Client: An arginine on a strand of the target, the bacterial PhnA protein, sits against my nanobody's CDR3 loop. What surrounds it?

The target sequence is: MVVKDSNGNQLNDGDSVSVIKDLSPKGAPTIKRGTKVKIRLTDNEEEVEGKVNGSMMVLRVEFLKKL

The starting nanobody is: QVQLQESGGGLVQAGGSLRLSCAASGGTSSLRAMAWFRQAPGKAREFAAGIAVKNGATDYEDSVKGRFTISRDNAKNTMYLQMNSLKPEDTAVYYCAATRAYIDDDLSKESYYSYWGKGTQVTVSS

Co-folded model of the target and the binder:
């Protein structure tokens, strides 16, 4: 299983990524474009996990670019 | 991992009602949004209704507004679609979808949903 960012670049545990647009889900705070996140992989190639503002979150790889 | 199972589909006459259910298992506290998508014969799958898990905010495709009501029972981890005043054009396979991911406020984008049920057929006859 290979996990890739929004540009097709491979992601691995411990990589740093940037959020490529504001993420403003209904009923939750906004994660601003440019937010940096250190990630770990999951069992799902379309998602990663990372801590944002002290909380562990699931992020879709389509919203991320590898730094 | 999150698993989704739809039920409640069937054959109904135009003007009738059905209630679809989608039972979620395997990670109830991690879900952020759920939705119903539908695929009519020969057409692309399209959004019907969505619900934000945390605050219950909803969104609907225009052609179903006022006729369909999405809801969720948090204790049972089950989403429902109450479909009233059904029309032949509502005939489709209805899919339950869910995401754990932080997304934007657009519940309608199919690519945001990582977990999908197998679908349930709804057939509306004239």
């Amino acid at each position: 299983m290979v996990v890739k960012d929004s540009n097709g670049n491979q992601l691995n545990d411990g990589d740093s990524v940037s959020v490529i647009k504001d993420l403003s889900p209904k009923g939750a705070p906004t994660i601003k474009r440019g937010t940096k996140v250190k990630i770990r992989l999951t069992d799902n190639e379309e998602e990663v996990e990372g801590k944002v503002n002290g909380s562990m979150m699931v992020l879709r790889v389509e919203f991320l670019k590898k730094l | 991992q999150v698993q989704l199972q739809e039920s409640g589909g069937g054959l109904v006459q135009a003007g009738g009602s059905l209630r679809l259910s989608c039972a979620a298992s395997g990670g109830t506290s991690s879900l952020r949004a759920m939705a119903w998508f539908r695929q009519a014969p020969g057409k692309a799958r399209e959004f019907a209704a969505g619900i934000a898990v945390k605050n219950g905010a909803t969104d609907y495709e225009d052609s179903v507004k006022g006729r369909f009501t999405i809801s969720r029972d948090n204790a049972k981890n089950t989403m429902y679609l109450q479909m009233n005043s059904l029309k032949p054009e509502d005939t489709a396979v209805y899919y339950c979808a869910a995401t754990r991911a932080y997304i934007d406020d657009d519940l309608s984008k199919e690519s945001y949903y990582s977990y999908w049920g197998k679908g349930t057929q709804v057939t509306v006859s004239s």

Consultant: That is target Arg60, numbering each chain sequentially rather than by an antibody scheme. Every structure and binding outcome here is computed by a prediction model, not measured. Binder Ala101, Ser111, Tyr112 and Ser114 gather around Arg60. Nearby, binder Tyr102 lies on a hydrophobic patch that includes target Ile31 and Met57, while binder Arg100 and Asp104 form salt bridges with target Glu47 and Lys21, respectively.

Client: What does Ser114→Tyr in the binder's CDR3 do?

Consultant: Predicted affinity falls sharply. The serine hydrogen-bonds to target Glu47 and Arg60, whereas the mutant has no reliable placement. A bulky ring probably cannot put its hydroxyl in the same spot.

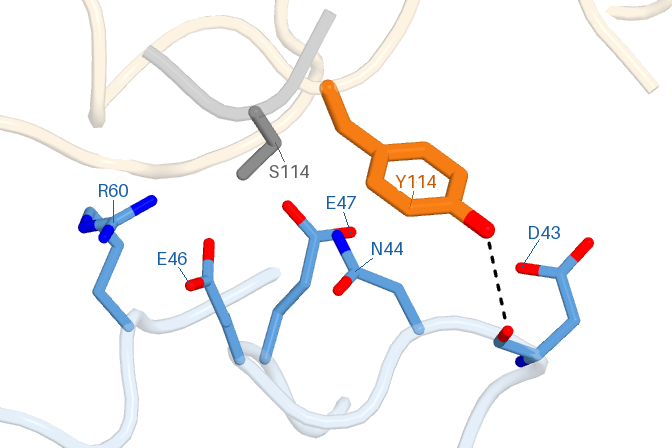
Ser114→Tyr near target Glu47 and Arg60, with the old side chain gray, the new one orange and target residues blue. Each close-up shows one of several predicted models, with close polar atoms joined by dashes; a bond that most other predictions lack is treated as absent in the text.

Client: And Thr99→Lys, near the beginning of CDR3?

Consultant: It is disfavored by the calculation. The threonine only grazes target Glu47. Lysine could in principle pair with that acid, but the modelled complex is too uncertain to show such a bridge or explain the loss.

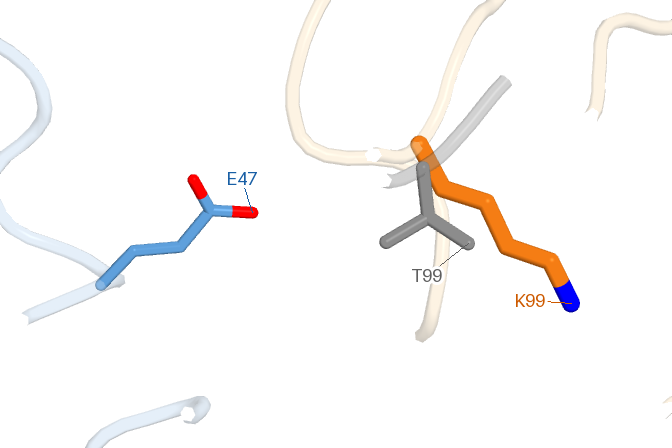
Thr99→Lys beside target Glu47.

Client: What about Asp104→Tyr in the same loop?

Consultant: That is predicted to impair binding severely. Tyrosine lacks the charge for the salt bridge to target Lys21, which may be why no dependable binding arrangement emerges.

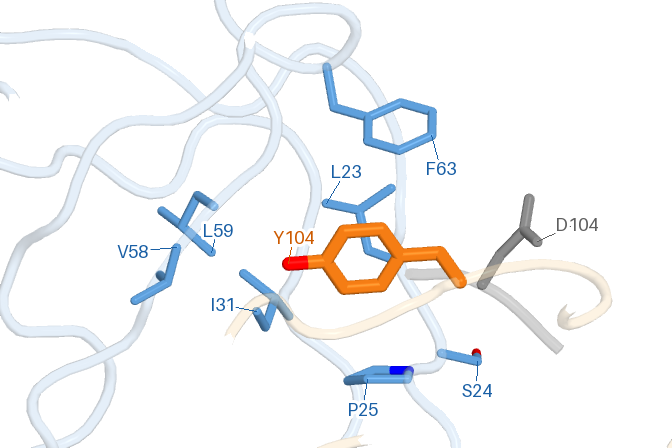
Asp104→Tyr with target Leu23, Ser24, Pro25 and Phe63.

Client: How does Tyr102→Lys fare?

Consultant: The calculation strongly disfavors it. The tyrosine rests against target Pro25, Ala28, Pro29, Ile31 and Met57 and hydrogen-bonds to the Pro29 backbone, while its own backbone pairs with target Val58. The mutant's placement is uncertain; a charge probably suits this nonpolar patch poorly.

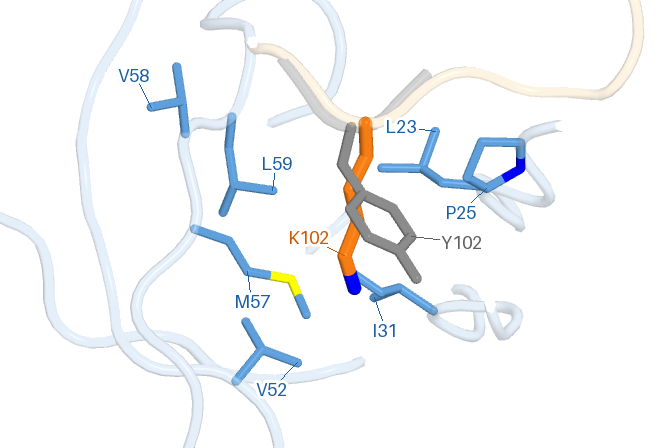
Tyr102→Lys laid onto the earlier design's pose, near target Pro25, Ile31 and Met57.

Client: And Tyr102→Val?

Consultant: Predicted affinity rises, making this mutant the current lead. Valine keeps the backbone bond to target Val58 and the packing against Ile31 and Met57, and trades Pro25, Ala28 and Pro29 for Leu23 and Thr30. A compact, branched side chain plausibly suits both the patch and the strand-like pairing. Elsewhere, binder Asp59 gains contact with target Lys26, and binder Ser114 loses its bond to target Arg60.

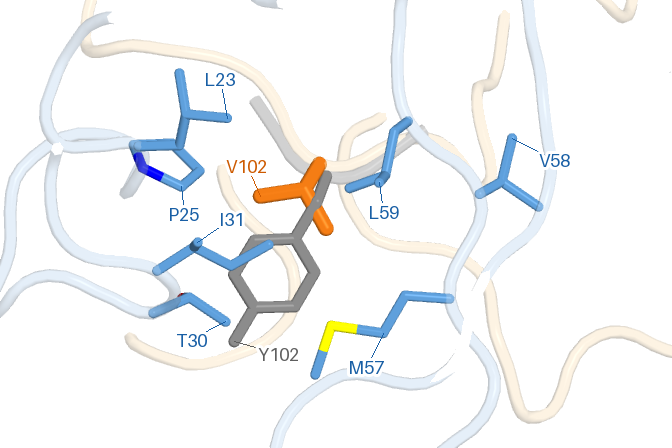
Tyr102→Val among target Leu23, Thr30, Ile31 and Met57.

Client: With Val102 in place, what does the neighboring Ile103→Glu do?

Consultant: It is strongly disfavored by the calculation. Isoleucine leans on target Pro25 and shares a backbone hydrogen bond with Ser24. The mutant cannot be placed with confidence, perhaps because a carboxylate is a poor partner for the proline ring.

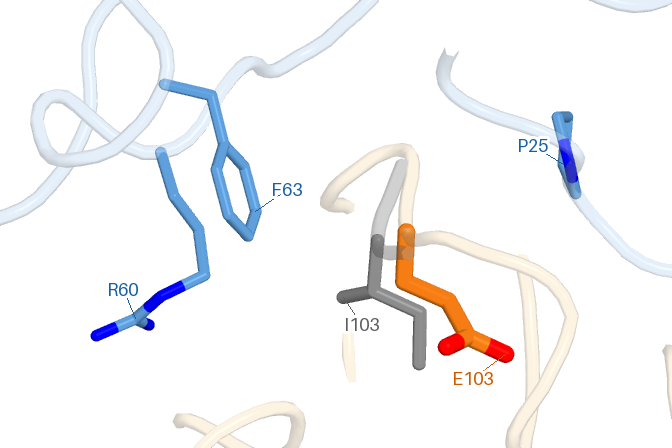
Ile103→Glu with target Pro25, Arg60 and Phe63.

Client: What happens with Asn55→Arg in CDR2?

Consultant: Predicted affinity falls. The asparagine just brushes the target loop from Pro25 to Gly27. Arginine lies against Gly27 and hydrogen-bonds to its backbone, but binder Asp59 loses contact with target Lys26. Positive charge near that lysine may cost more than the new bond returns.

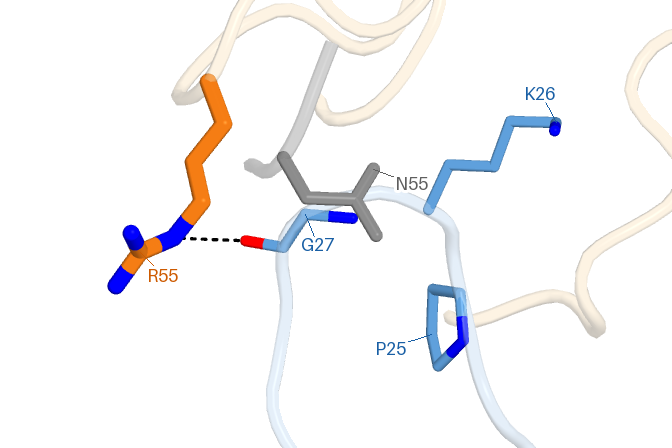
Asn55→Arg beside target Pro25, Lys26 and Gly27.

Client: Back in CDR3, how about Tyr112→Arg?

Consultant: This change is predicted to impair binding greatly. In the current lead, the ring sits against target Arg60, Glu62 and Phe63; the mutant finds no convincing position. Losing aromatic packing and bringing like charges together are both plausible causes.

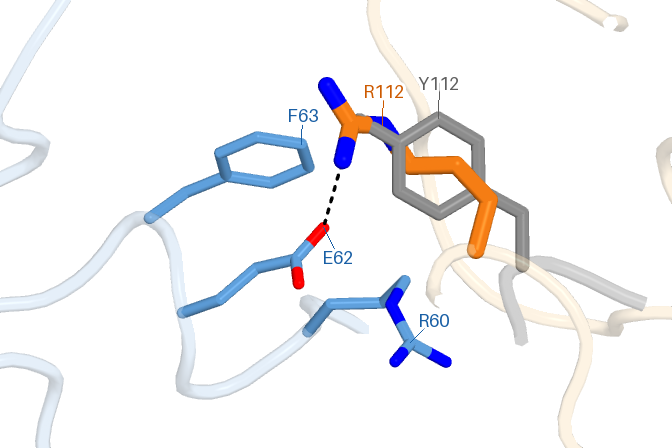
Tyr112→Arg near target Arg60, Glu62 and Phe63.

Client: What does Asp104→Glu give?

Consultant: A fall in predicted affinity. Glutamate keeps the salt bridge to target Lys21 and reaches Phe63, and binder Asp59 gains a bridge to target Lys26. However, binder Tyr112 loses its own contact with Phe63, so the longer acid may be crowding it.

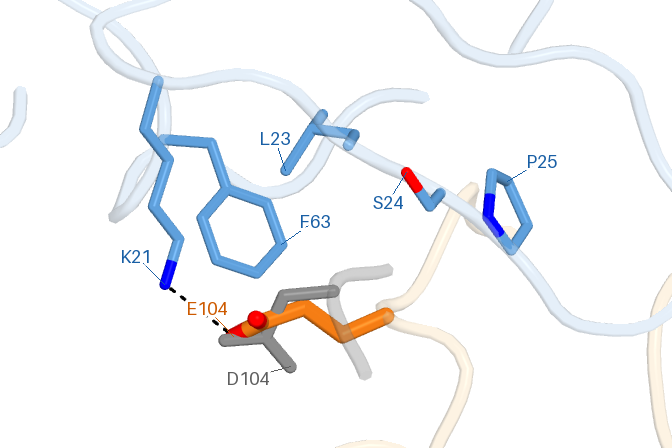
Asp104→Glu with target Lys21, Leu23 and Phe63.

Client: And Tyr112→Pro?

Consultant: The calculation disfavors it heavily and yields no trustworthy complex. Proline is unlikely to cover target Arg60, Glu62 and Phe63 as tyrosine does, and its constrained backbone may also distort CDR3.

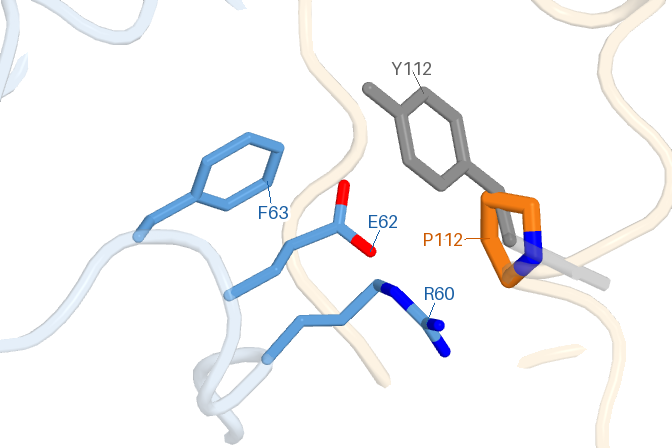
Tyr112→Pro beside target Arg60, Glu62 and Phe63.

Client: How does Asp105→Leu, also in CDR3, compare?

Consultant: Predicted affinity drops steeply, and the binding geometry becomes uncertain. In the current lead, the aspartate only skims target Ser24, Pro25 and Lys26, so its contacts do not explain the loss. It may help shape the binder's loop.

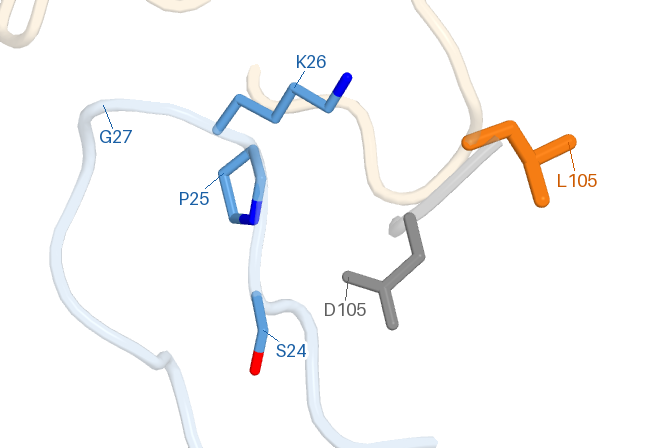
Asp105→Leu near target Ser24, Pro25 and Lys26.

Client: What about Ser111→His, further along CDR3?

Consultant: It is predicted to improve binding, and joins Val102 in the current lead. The backbone hydrogen bond to target Arg60 stays, and histidine adds a bond to Glu62, which serine makes in the starting design but lacks once Val102 is present. The longer reach probably helps, although binder Ser114 loses its bond to target Glu47.

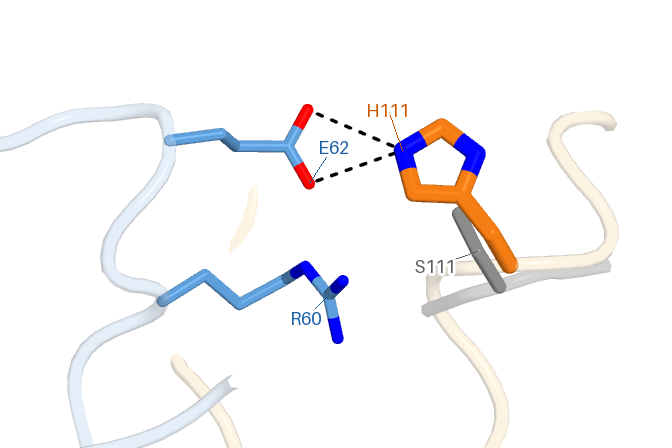
Ser111→His with target Arg60 and Glu62.

Client: On that background, what does Val102→Asn do?

Consultant: Predicted affinity falls a long way. Asparagine still touches target Leu23 and Ile31 and adds a hydrogen bond to the Val58 backbone, but gives up Thr30, Met57 and Leu59. Binder Ala101 also comes away from Val58. A polar amide seems a poor substitute for hydrophobic packing here.

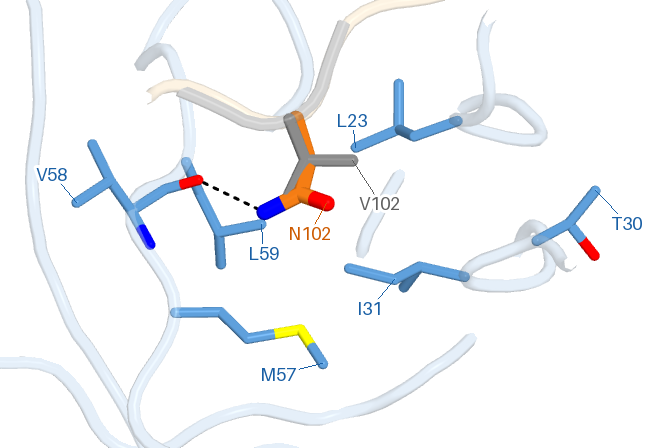
Val102→Asn among target Ile31, Met57, Val58 and Leu59.

Client: And Ile103→Glu, now with His111 present?

Consultant: Again it is strongly disfavored by the calculation. Glutamate still touches target Pro25 and bonds to the Lys26 backbone, but the backbone pairing with Ser24 disappears. Gains elsewhere, including a salt bridge from binder Arg100 to target Glu47, apparently do not offset placing a charge here.

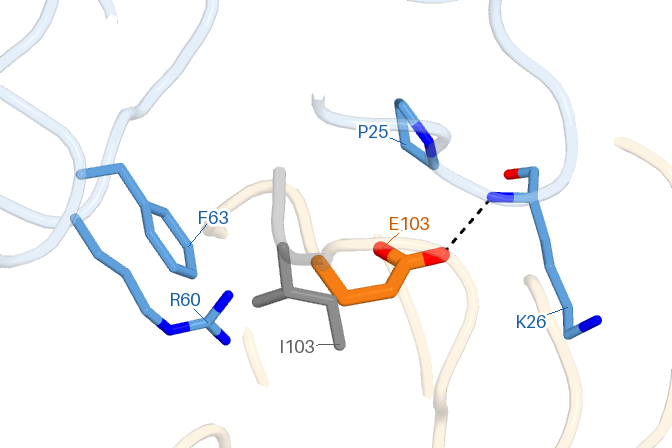
Ile103→Glu near target Pro25, Lys26 and Phe63.

Client: How does Asp104→Leu do?

Consultant: It is predicted to impair binding substantially. Leucine contacts target Lys21, Leu23 and Phe63 but cannot form the salt bridge, and binder Ile103 loses its backbone bond to target Ser24. Together with the tyrosine and glutamate mutants, this suggests that both negative charge and short length matter.

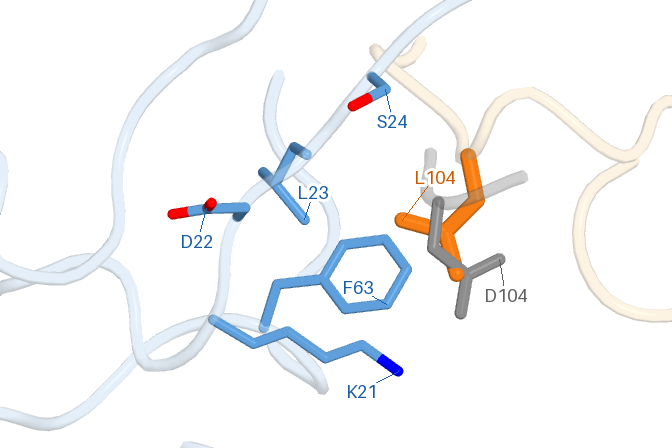
Asp104→Leu beside target Lys21, Leu23 and Phe63.

Client: What about Tyr112→Phe?

Consultant: The calculation disfavors it. Either ring rests against target Arg60 and Phe63, so the direct contacts leave the hydroxyl's value unexplained. Elsewhere, binder Ile103 loses its backbone bond to target Ser24, while binder Ser114 gains bonds to target Asn44 and Glu47.

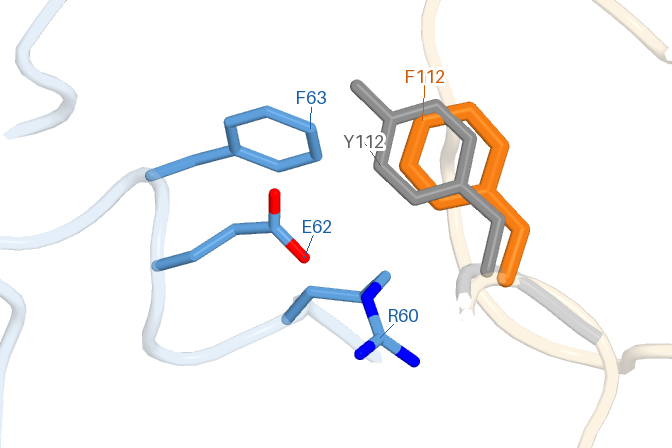
Tyr112→Phe with target Arg60, Glu62 and Phe63.

Client: And Asp59→Asn in CDR2?

Consultant: Predicted affinity is essentially unchanged, so the current lead keeps aspartate. Contact with target Lys26 becomes marginal, while the backbone of binder Thr58 picks up a hydrogen bond to that lysine. These shifts may roughly cancel.

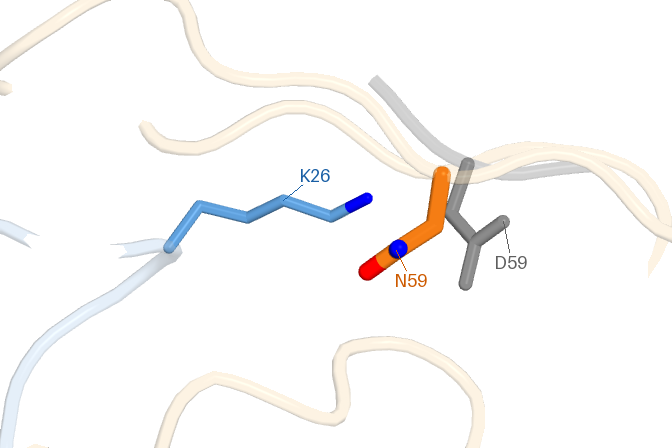
Asp59→Asn beside target Lys26.

Client: What does Ile103→Met do?

Consultant: It is predicted to impair binding. Isoleucine's hold on target Ser24 and Pro25 gives way to glancing contact with those residues, Leu23 and Phe63. Methionine is also nonpolar, so isoleucine's stiffer, branched shape probably matters too.

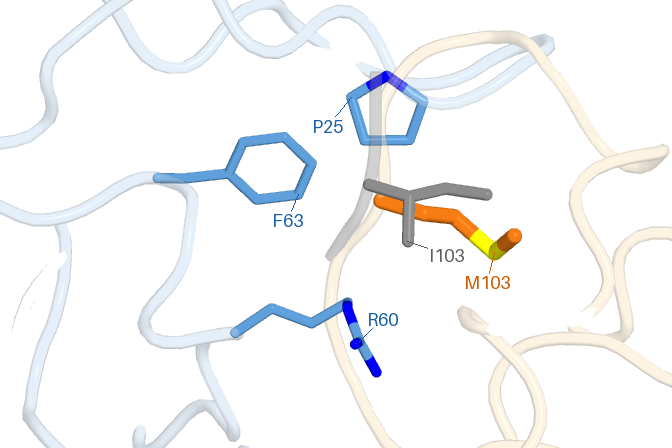
Ile103→Met near target Pro25, Arg60 and Phe63.

Client: How about Ala33→Val in CDR1?

Consultant: It is favored by the calculation and enters the current lead. Neither residue makes lasting contact with the target, so the effect is presumably indirect, perhaps through loop support. Binder Asn55 now touches target Gly27 and bonds to its backbone, and binder Arg100 gains a salt bridge to target Asp43. In exchange, binder Val102 leaves target Leu23, and binder Ile103 loses its backbone bond to target Ser24.

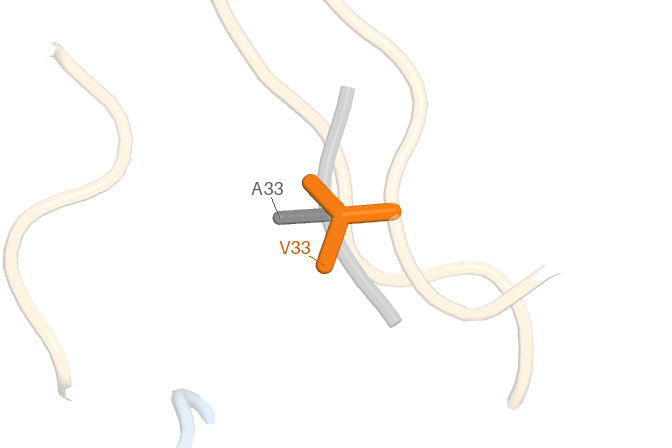
Ala33→Val, with no target residue close enough to be drawn.

Client: Which design is best overall?

Consultant: Ala33→Val/Tyr102→Val/Ser111→His, with a confidently modelled interface and predicted affinity far above the start.

Its sequence is: QVQLQESGGGLVQAGGSLRLSCAASGGTSSLRVMAWFRQAPGKAREFAAGIAVKNGATDYEDSVKGRFTISRDNAKNTMYLQMNSLKPEDTAVYYCAATRAVIDDDLSKEHYYSYWGKGTQVTVSS

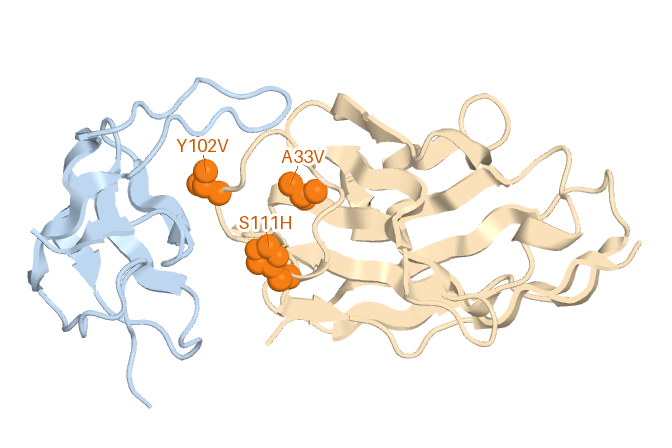
The whole final complex, with the target pale blue, the binder pale orange and side chains that differ from the start as orange spheres.

Client: So what does this target want from a binder?

Consultant: The predictions favor an interface carried by CDR3. Binder position 102 does best with a compact hydrophobic side chain against target Ile31, Met57 and Leu59, its backbone paired with Val58. They prefer branched isoleucine at 103, a short acid at 104 for target Lys21, and aspartate over leucine at 105.

Around target Arg60, they favor binder His111 reaching target Glu62, binder Tyr112 lying against Arg60 and Phe63, and small serine over tyrosine at 114. Binder Arg100 pairs with target Asp43 and Glu47, CDR2 meets target Lys26 and Gly27, and binder Val33 appears to help indirectly.

They argue against polar or charged side chains at binder position 102, an acid at 103, added positive charge at 55 or 99, and replacing Asp104 or Tyr112, even with close relatives. Extra hydrogen bonds alone do not ensure higher predicted affinity; the side chain's size and chemistry also need to suit the surface it meets.